# A minibinder against a DUF4476 domain-containing protein

The surface that this binder covered on its target, a DUF4476 domain-containing protein from Gammaproteobacteria, was formed mostly by two helical stretches and a short loop. It mixed aromatic and aliphatic side chains with lysines, arginines and a few acids.

Target sequence: MKNKTSYVFTPLFLLISLNTYAEYKTTDFSKEEYQMVVDASGNYRDCLNESAMSQIEQQNDVRVIADYAMKKCATVLEELYDYLVSANYAPEAVRRLVGRTSNKASNKLLSNLMRFMAMKKQ

Starting minibinder, 83 residues: MKEKLYQAFKSALRRRHAQGGLIDFGDILAEMQPLVNQLPPALQWKVLGFMDDEQAIHADSPPSAKAVETIIERFKSFLDKNM

Predicted starting complex, target first:
């Protein structure tokens, strides 16, 4: 049994090279992957709007409302991140995509909230 | 109107792809703005969402020729679904 435990690490070292040395996929998403990204982005925008509307009666600070909505809806983006990483996209590239999606959605939410609060002040 | 929006998007995207480099979907939206302004506000919002999503996807590298054709097909499907 002396160097027979070494046979265990030999197959194991070969295993680590396959995924480590394989290139990550590019952002040329498949039809299914595109649909998942678009659906998640839409779901995130909807979640933000619903969560923000739940707060407008008791909160006048649009940044507080937006922060609440982003925290409440973070799971939508976390699931998108996990999906794309599990599909072998580079984690850093996925993080940038999710970040851009988040920033665009939150900016749109802030713009709408500012407009709504301006109308409340008459 | 659907056909005008489709042809304008297709033309703008293919032209920018042929120029090379990253594609700015905000610039495509700006080029289409005279047509988009004629849409109901709810649909204008959805068109902006479409452009934002494609921009987020393609911000790091130029789309391939295949990806460009897929984006065009997606825009057609988006129009068919919403119009």
């Amino acid at each position: 049994m002396k160097n027979k435990t070494s046979y265990v690490f030999t197959p194991l070292f070969l295993l680590i090279s396959l995924n480590t040395y394989a290139e990550y996929k590019t952002t040329d998403f498949s039809k299914e992957e595109y649909q998942m990204v678009v659906d998640a982005s839409g779901n995130y925008r909807d979640c933000l709007n619903e969560s923000a509307m739940s707060q407008i009666e008791q909160q006048n600070d649009v940044r507080v409302i937006a922060d609440y909505a982003m925290k409440k809806c973070a799971t939508v983006l976390e699931e998108l991140y996990d999906y794309l990483v599990s599909a072998n996209y580079a984690p850093e590239a996925v993080r940038r995509l999710v970040g851009r999606t988040s920033n665009k959605a939150s900016n749109k939410l802030l713009s709408n909230l500012m407009r709504f609060m301006a109308m409340k002040k008459q | 109107m659907k056909e005008k929006l489709y042809q304008a998007f297709k033309s703008a995207l293919r032209r920018r792809h042929a120029q090379g480099g990253l594609i700015d979907f905000g610039d495509i939206l700006a080029e289409m703005q005279p047509l988009v302004n004629q849409l109901p506000p709810a649909l204008q919002w959805k068109v902006l969402g479409f452009m934002d999503d494609e921009q987020a996807i393609h911000a790091d590298s130029p789309p391939s020729a295949k990806a460009v054709e897929t984006i065009i097909e997606r825009f057609k499907s988006f129009l068919d679904k919403n119009m």

All structures and binding effects described here were predicted by computation, and none was measured in a lab.

At the start, the binder met the target mainly through helix 3, with help from the following loop and helix 4. Each variant was made from the best design so far, the incumbent, and compared with it.

## Helix 3 and its neighbors

The W45D variant was a keeper, predicted to bind the target better. In binder helix 3, the tryptophan had rested against target K108 and N112, whereas the aspartate formed a salt bridge with K108. A negative charge probably suited that lysine better than a large ring did, and D45 was carried forward.

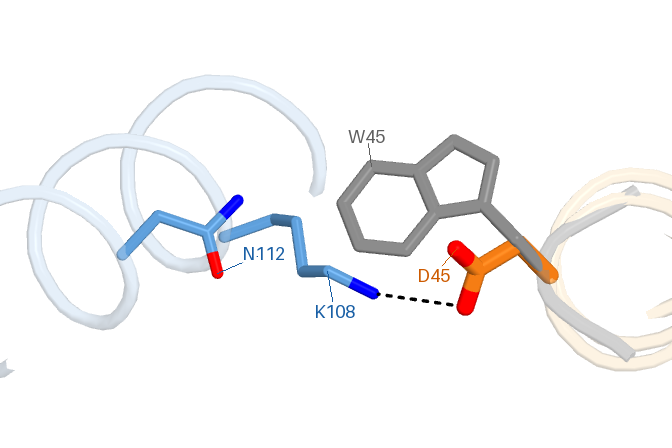
W45D beside target K108 and N112, with the old side chain in gray, the new one in orange and target residues in blue. The close-ups each come from a single predicted structure, whose polar contacts are dashed; the text goes by what most predictions agree on, which may be fewer bonds.

Variant I57W, modeled against the target, showed a large loss in predicted affinity and was dropped. The helix 3 isoleucine had nestled among target F29, Y34 and V37. With tryptophan, the binder could not be placed reliably, so it was only an inference that the ring was too big for this hydrophobic patch.

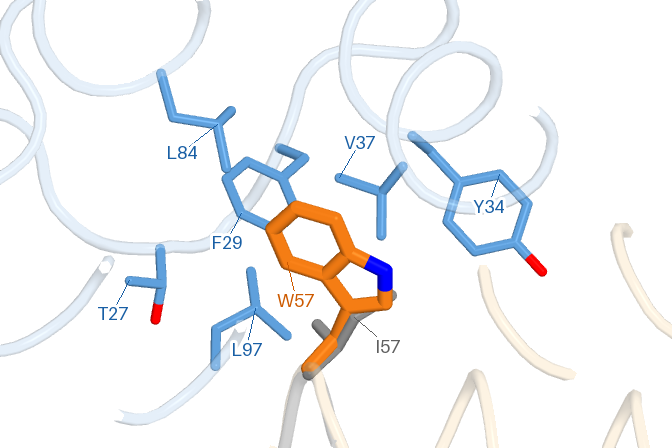
I57W laid onto the incumbent's pose, with target T27, F29, Y34, V37, L84 and L97.

The mutation modeled next was L48E, and it appeared to enhance binding greatly. The leucine, a helical turn from binder D45, had only grazed target K108, but the glutamate made a salt bridge to it. Turning a marginal hydrophobic contact into a charge pair likely explained the gain. E48 joined D45 in the incumbent.

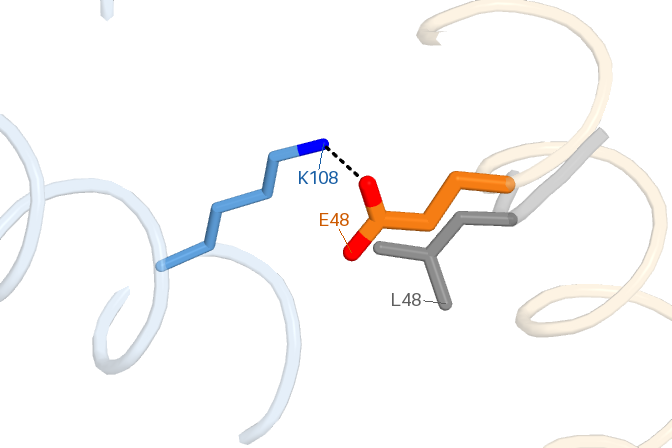
L48E beside target K108.

The A56T variant was one to drop, predicted to bind far worse. Like the alanine, the threonine hydrogen-bonded to target R100 through the helix 3 backbone, and it added a contact with target L97. However, binder D53 lost its hydrogen bond to target S41, and binder D60 lost its close fit against target R96. The branched side chain may have disturbed how the helix sat.

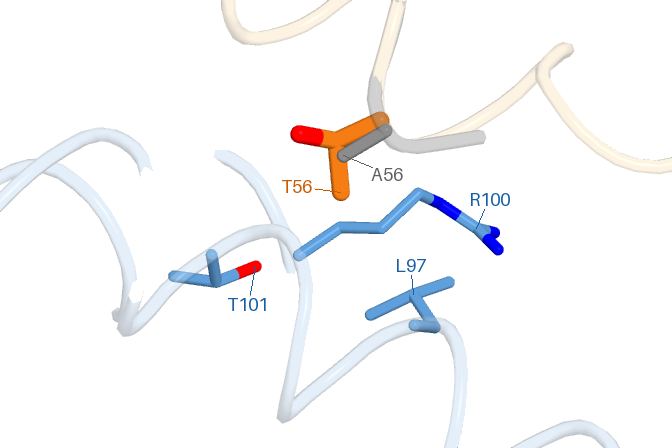
A56T with target L97, R100 and T101.

Variant I57V came out with a large loss in computed affinity and was discarded. Valine, one carbon smaller, still met target F29 and Y34 but no longer reached V37, and the bond from binder D53 to target S41 disappeared. This incumbent may have depended on a well-filled hydrophobic patch to hold helix 3 in place.

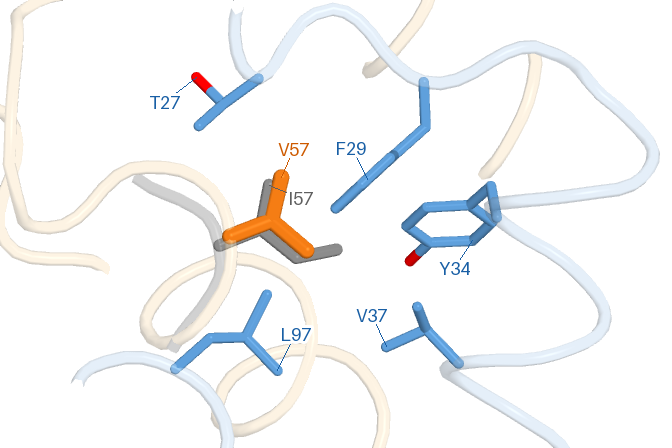
I57V among target T27, F29, Y34, V37 and L97.

When D52E was modeled, it appeared to impair binding severely. In the incumbent, this helix 3 aspartate both touched target K104 and formed a salt bridge with it. Glutamate kept the contact but lost the bridge. Since the charge was unchanged, the extra length probably misplaced the carboxylate in this pose. D52 stayed.

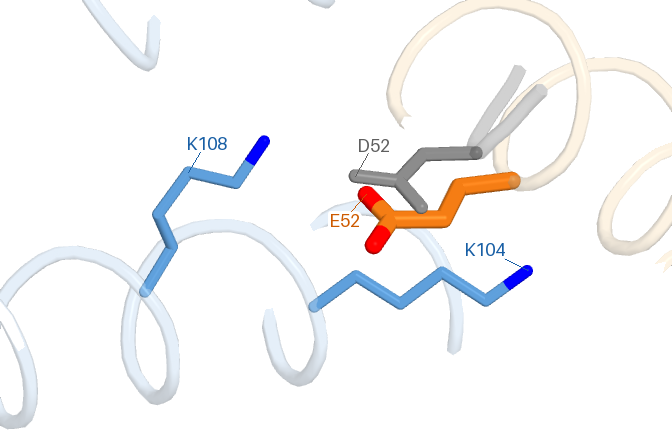
D52E with target K104 and K108.

The variant combining A56Y and R74Q was rejected, with far worse predicted binding. Binder A56 had bonded to target R100, and binder R74, in helix 4, had leaned on target Y34. No dependable model of the new complex emerged. Crowding by the tyrosine was plausible, but the two mutations could not be judged separately.

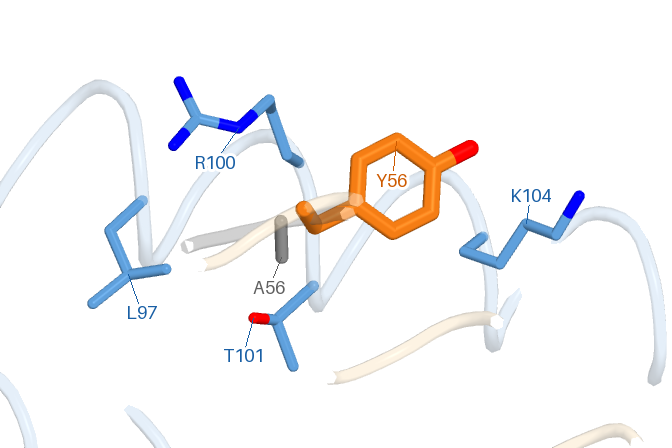
A56Y with target L97, R100, T101 and K104.

Variant A56S, assessed against the target, gave a large loss in predicted affinity and was set aside. The backbone bond to target R100 survived. Binder Q55 gained a contact with target K104 and binder R74 a hydrogen bond to target Y34, while binder D60 fitted less closely against target R96. Those changes hardly explained the loss, though the serine and threonine results together suggested a site intolerant of added size or polarity.

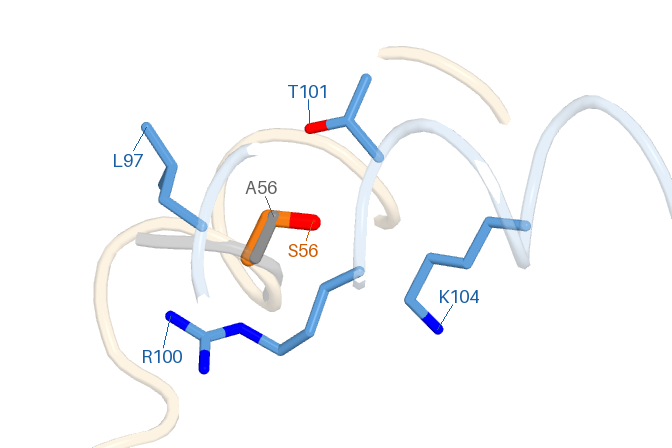
A56S with target L97, R100, T101 and K104.

Modeled together, E48W and D52N appeared to impair binding, and neither was kept. The tryptophan still touched target K108 and the asparagine still touched target K104, but both salt bridges were gone. Removing acids opposite lysines was the likely cost, although each mutation's share was unknown.

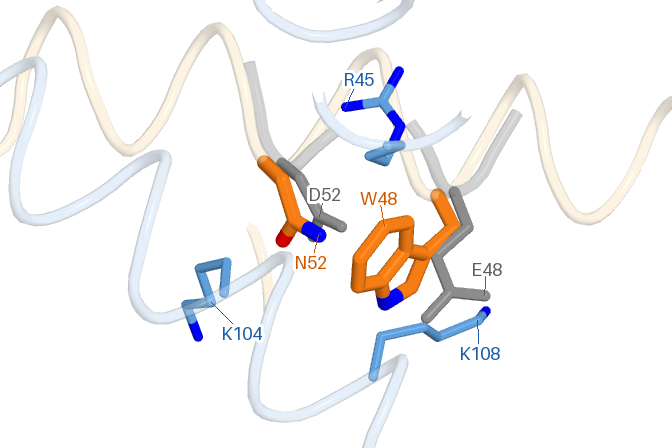
E48W and D52N with target R45, K104 and K108.

The G49N variant brought no clear gain or loss in predicted binding, so the glycine stayed. This helix 3 position had only brushed target R45. Asparagine lay against that arginine and hydrogen-bonded to target K108, while binder D53 lost its bond to target S41. The new contacts may have been worth little, since polar groups give up bonds to water to make them.

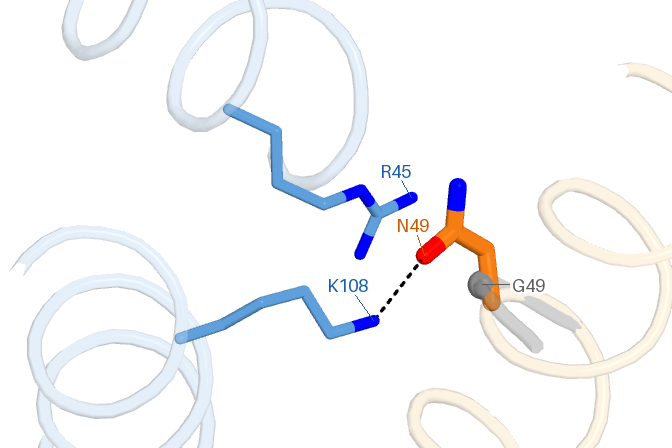
G49N with target R45 and K108.

## The face of helix 4

Variant R74F showed a loss in computed affinity and was dropped. The arginine had contacted target Y34, and the phenylalanine reached both Y34 and Q35. Binder D45, S64 and I71 gained contacts with target K108, D28 and Y34, respectively, while binder D53 lost its bond to target S41. The contacts offered no clear reason for the result.

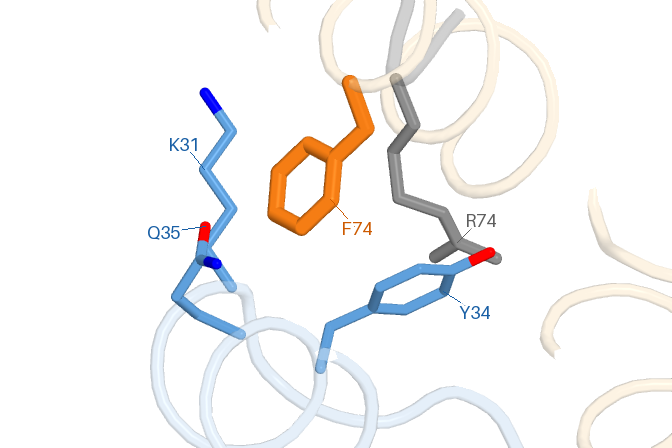
R74F with target K31, Y34 and Q35.

The next model combined R74V and S77D, and the pair appeared to enhance binding. Valine sat against target Q35, whereas the arginine had met Y34. A turn further along helix 4, the serine had lacked a stable partner, but the aspartate formed a salt bridge with target K31 and a hydrogen bond with Q35.

The binder also shifted. Its F50 met target V38, its I57 reached target L97, and its H58 hydrogen-bonded to target Y34. In exchange, binder D53 and E54 lost their hydrogen bonds to target S41 and Y34, and binder D60 lost its close fit against target R96. The gain could have come from either mutation or from the new seating, and both mutations entered the incumbent.

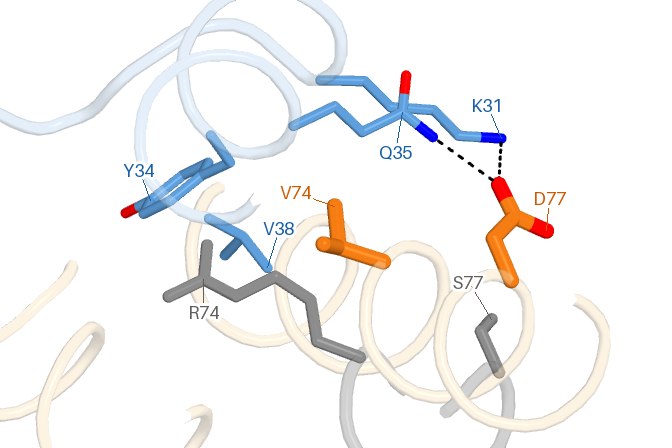
R74V and S77D with target K31, Y34, Q35 and V38.

## Helix 3 and the following loop

The F50W variant was one to drop, expected to bind the target worse. Either ring at this helix 3 position lay against target V38. With tryptophan, binder D52 regained a salt bridge to target K104, but binder E54 and A67 both came away from target Y34. The larger ring may have levered the binder off that tyrosine.

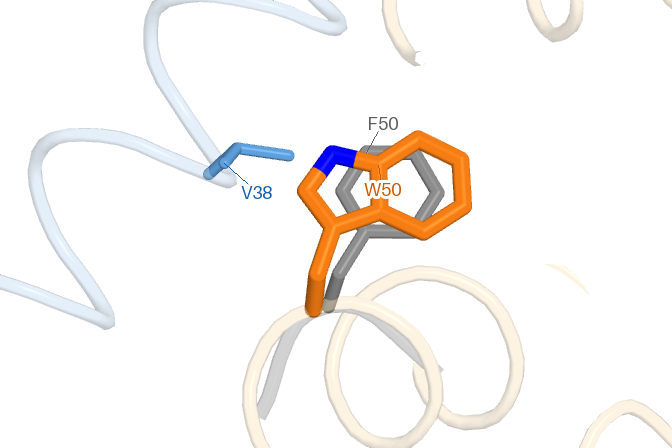
F50W beside target V38.

The variant carrying D53L and D60S lost predicted affinity and was not kept. In helix 3, D53 had touched target V38 and paired with R45, whereas leucine contacted target V37, V38 and S41. In the binder's loop, D60 had bridged to target R96 and R100, whereas serine found no lasting partner.

New salt bridges joined binder K46 to target D46 and binder D52 to target R45, but binder I57, H58 and A59 lost contacts with target V37, Y34 and R100, respectively. Giving up the original charge pairs probably outweighed the gains, though neither mutation was tested alone.

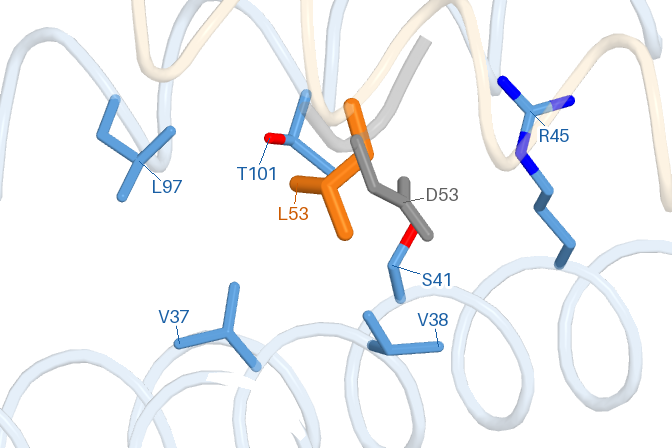
D53L with target V37, V38, S41, R45, L97 and T101.

In the model, S64N appeared to leave binding about the same, and the serine was retained. That loop residue had made backbone and side-chain hydrogen bonds with target D28, while asparagine simply rested against it. Those bonds seemed to offer little net advantage over plain contact.

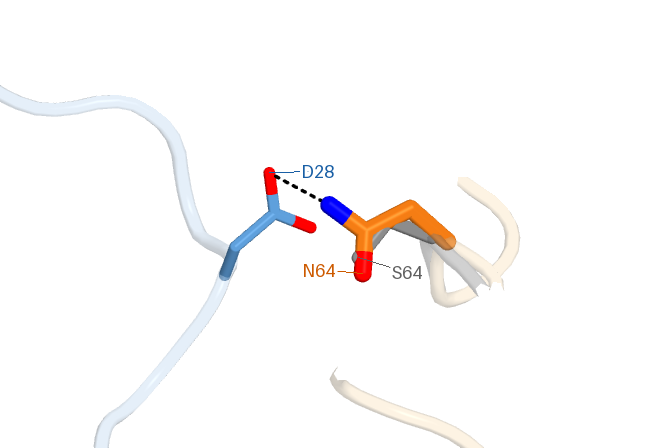
S64N beside target D28.

## Around target K31, Y34 and Q35

The I71M variant was predicted to bind about as well as the incumbent and was not adopted. Both side chains reached from helix 4 to target Y34, although with methionine binder A67 lost its contact with that ring. The position seemed to accept either a branched or a flexible hydrophobic residue.

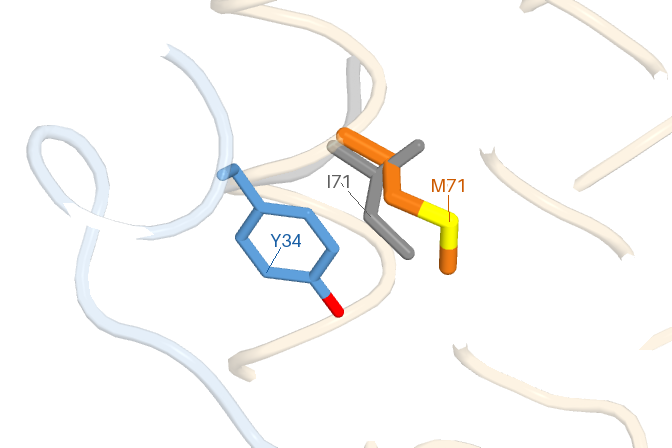
I71M beside target Y34.

Variant D77E showed essentially no change in computed affinity, so D77 stayed. Glutamate preserved the salt bridge to target K31 but lost the hydrogen bond to Q35, while binder F78 picked up a contact with target V38. Charge may have mattered more than exact reach here.

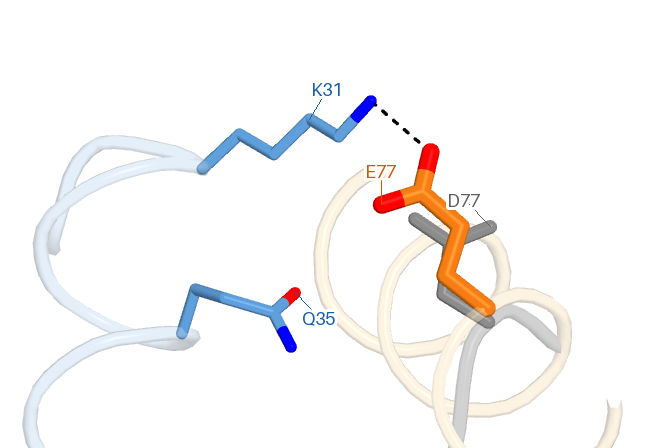
D77E with target K31 and Q35.

Modeled again, now on the incumbent carrying V74 and D77, I57V appeared to leave binding largely unaffected, and the isoleucine remained. Valine kept contact with target F29 and L97 but lost Y34 and V37. Binder E54 also left target Y34, and binder F78 met target V38. The same mutation had been very costly earlier, so the shifted pose and added support from helix 4 may have eased the dependence on this side chain.

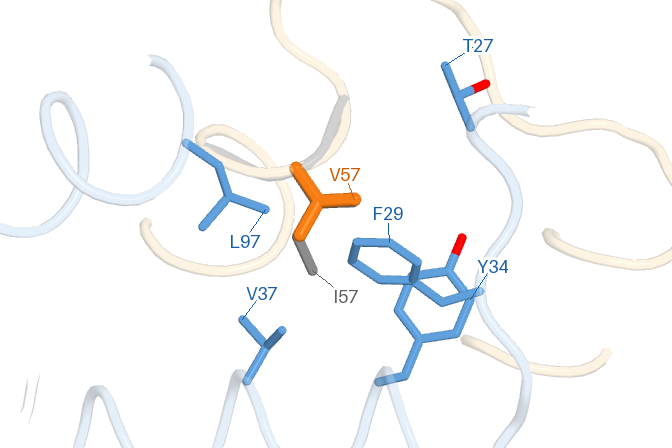
I57V among target T27, F29, Y34, V37 and L97.

## The interface as a whole

The best design carried W45D, L48E, R74V and S77D. It was predicted to bind far better than the start, and its interface was modeled with confidence.

Final sequence: MKEKLYQAFKSALRRRHAQGGLIDFGDILAEMQPLVNQLPPALQDKVEGFMDDEQAIHADSPPSAKAVETIIEVFKDFLDKNM

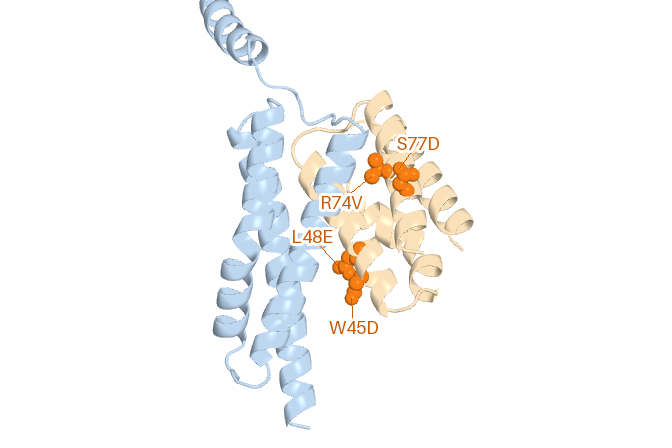
The final complex, with the target in pale blue, the binder in pale orange and side chains that differ from the start as orange spheres.

The predictions favored acidic binder residues opposite the target's lysines and arginines. The cleanest evidence came from D45 and especially E48 near target K108, although only E48 still made that bridge in the final complex. Binder position 52, beside target K104, preferred aspartate to glutamate. The models also favored keeping binder D53 against target R45, binder D60 against target R96 and R100, and either acid at binder position 77 against target K31, though the case for those charges rested on paired mutations. Binder E73 and K81 bridged to target K31 and D39 but were never varied.

Among the nonpolar contacts, the predictions favored modest size. That meant alanine at binder position 56, phenylalanine at 50 against target V38, and isoleucine at 57 among target F29, Y34, V37 and L97, with valine tolerated there only in the later design. In helix 4, isoleucine or methionine served at 71, and valine served at 74 alongside D77.

The changes to avoid, by these predictions, were enlarging binder A56 even to serine, placing tryptophan at 50 or 57 or phenylalanine at 74, and replacing the interface acids with neutral side chains.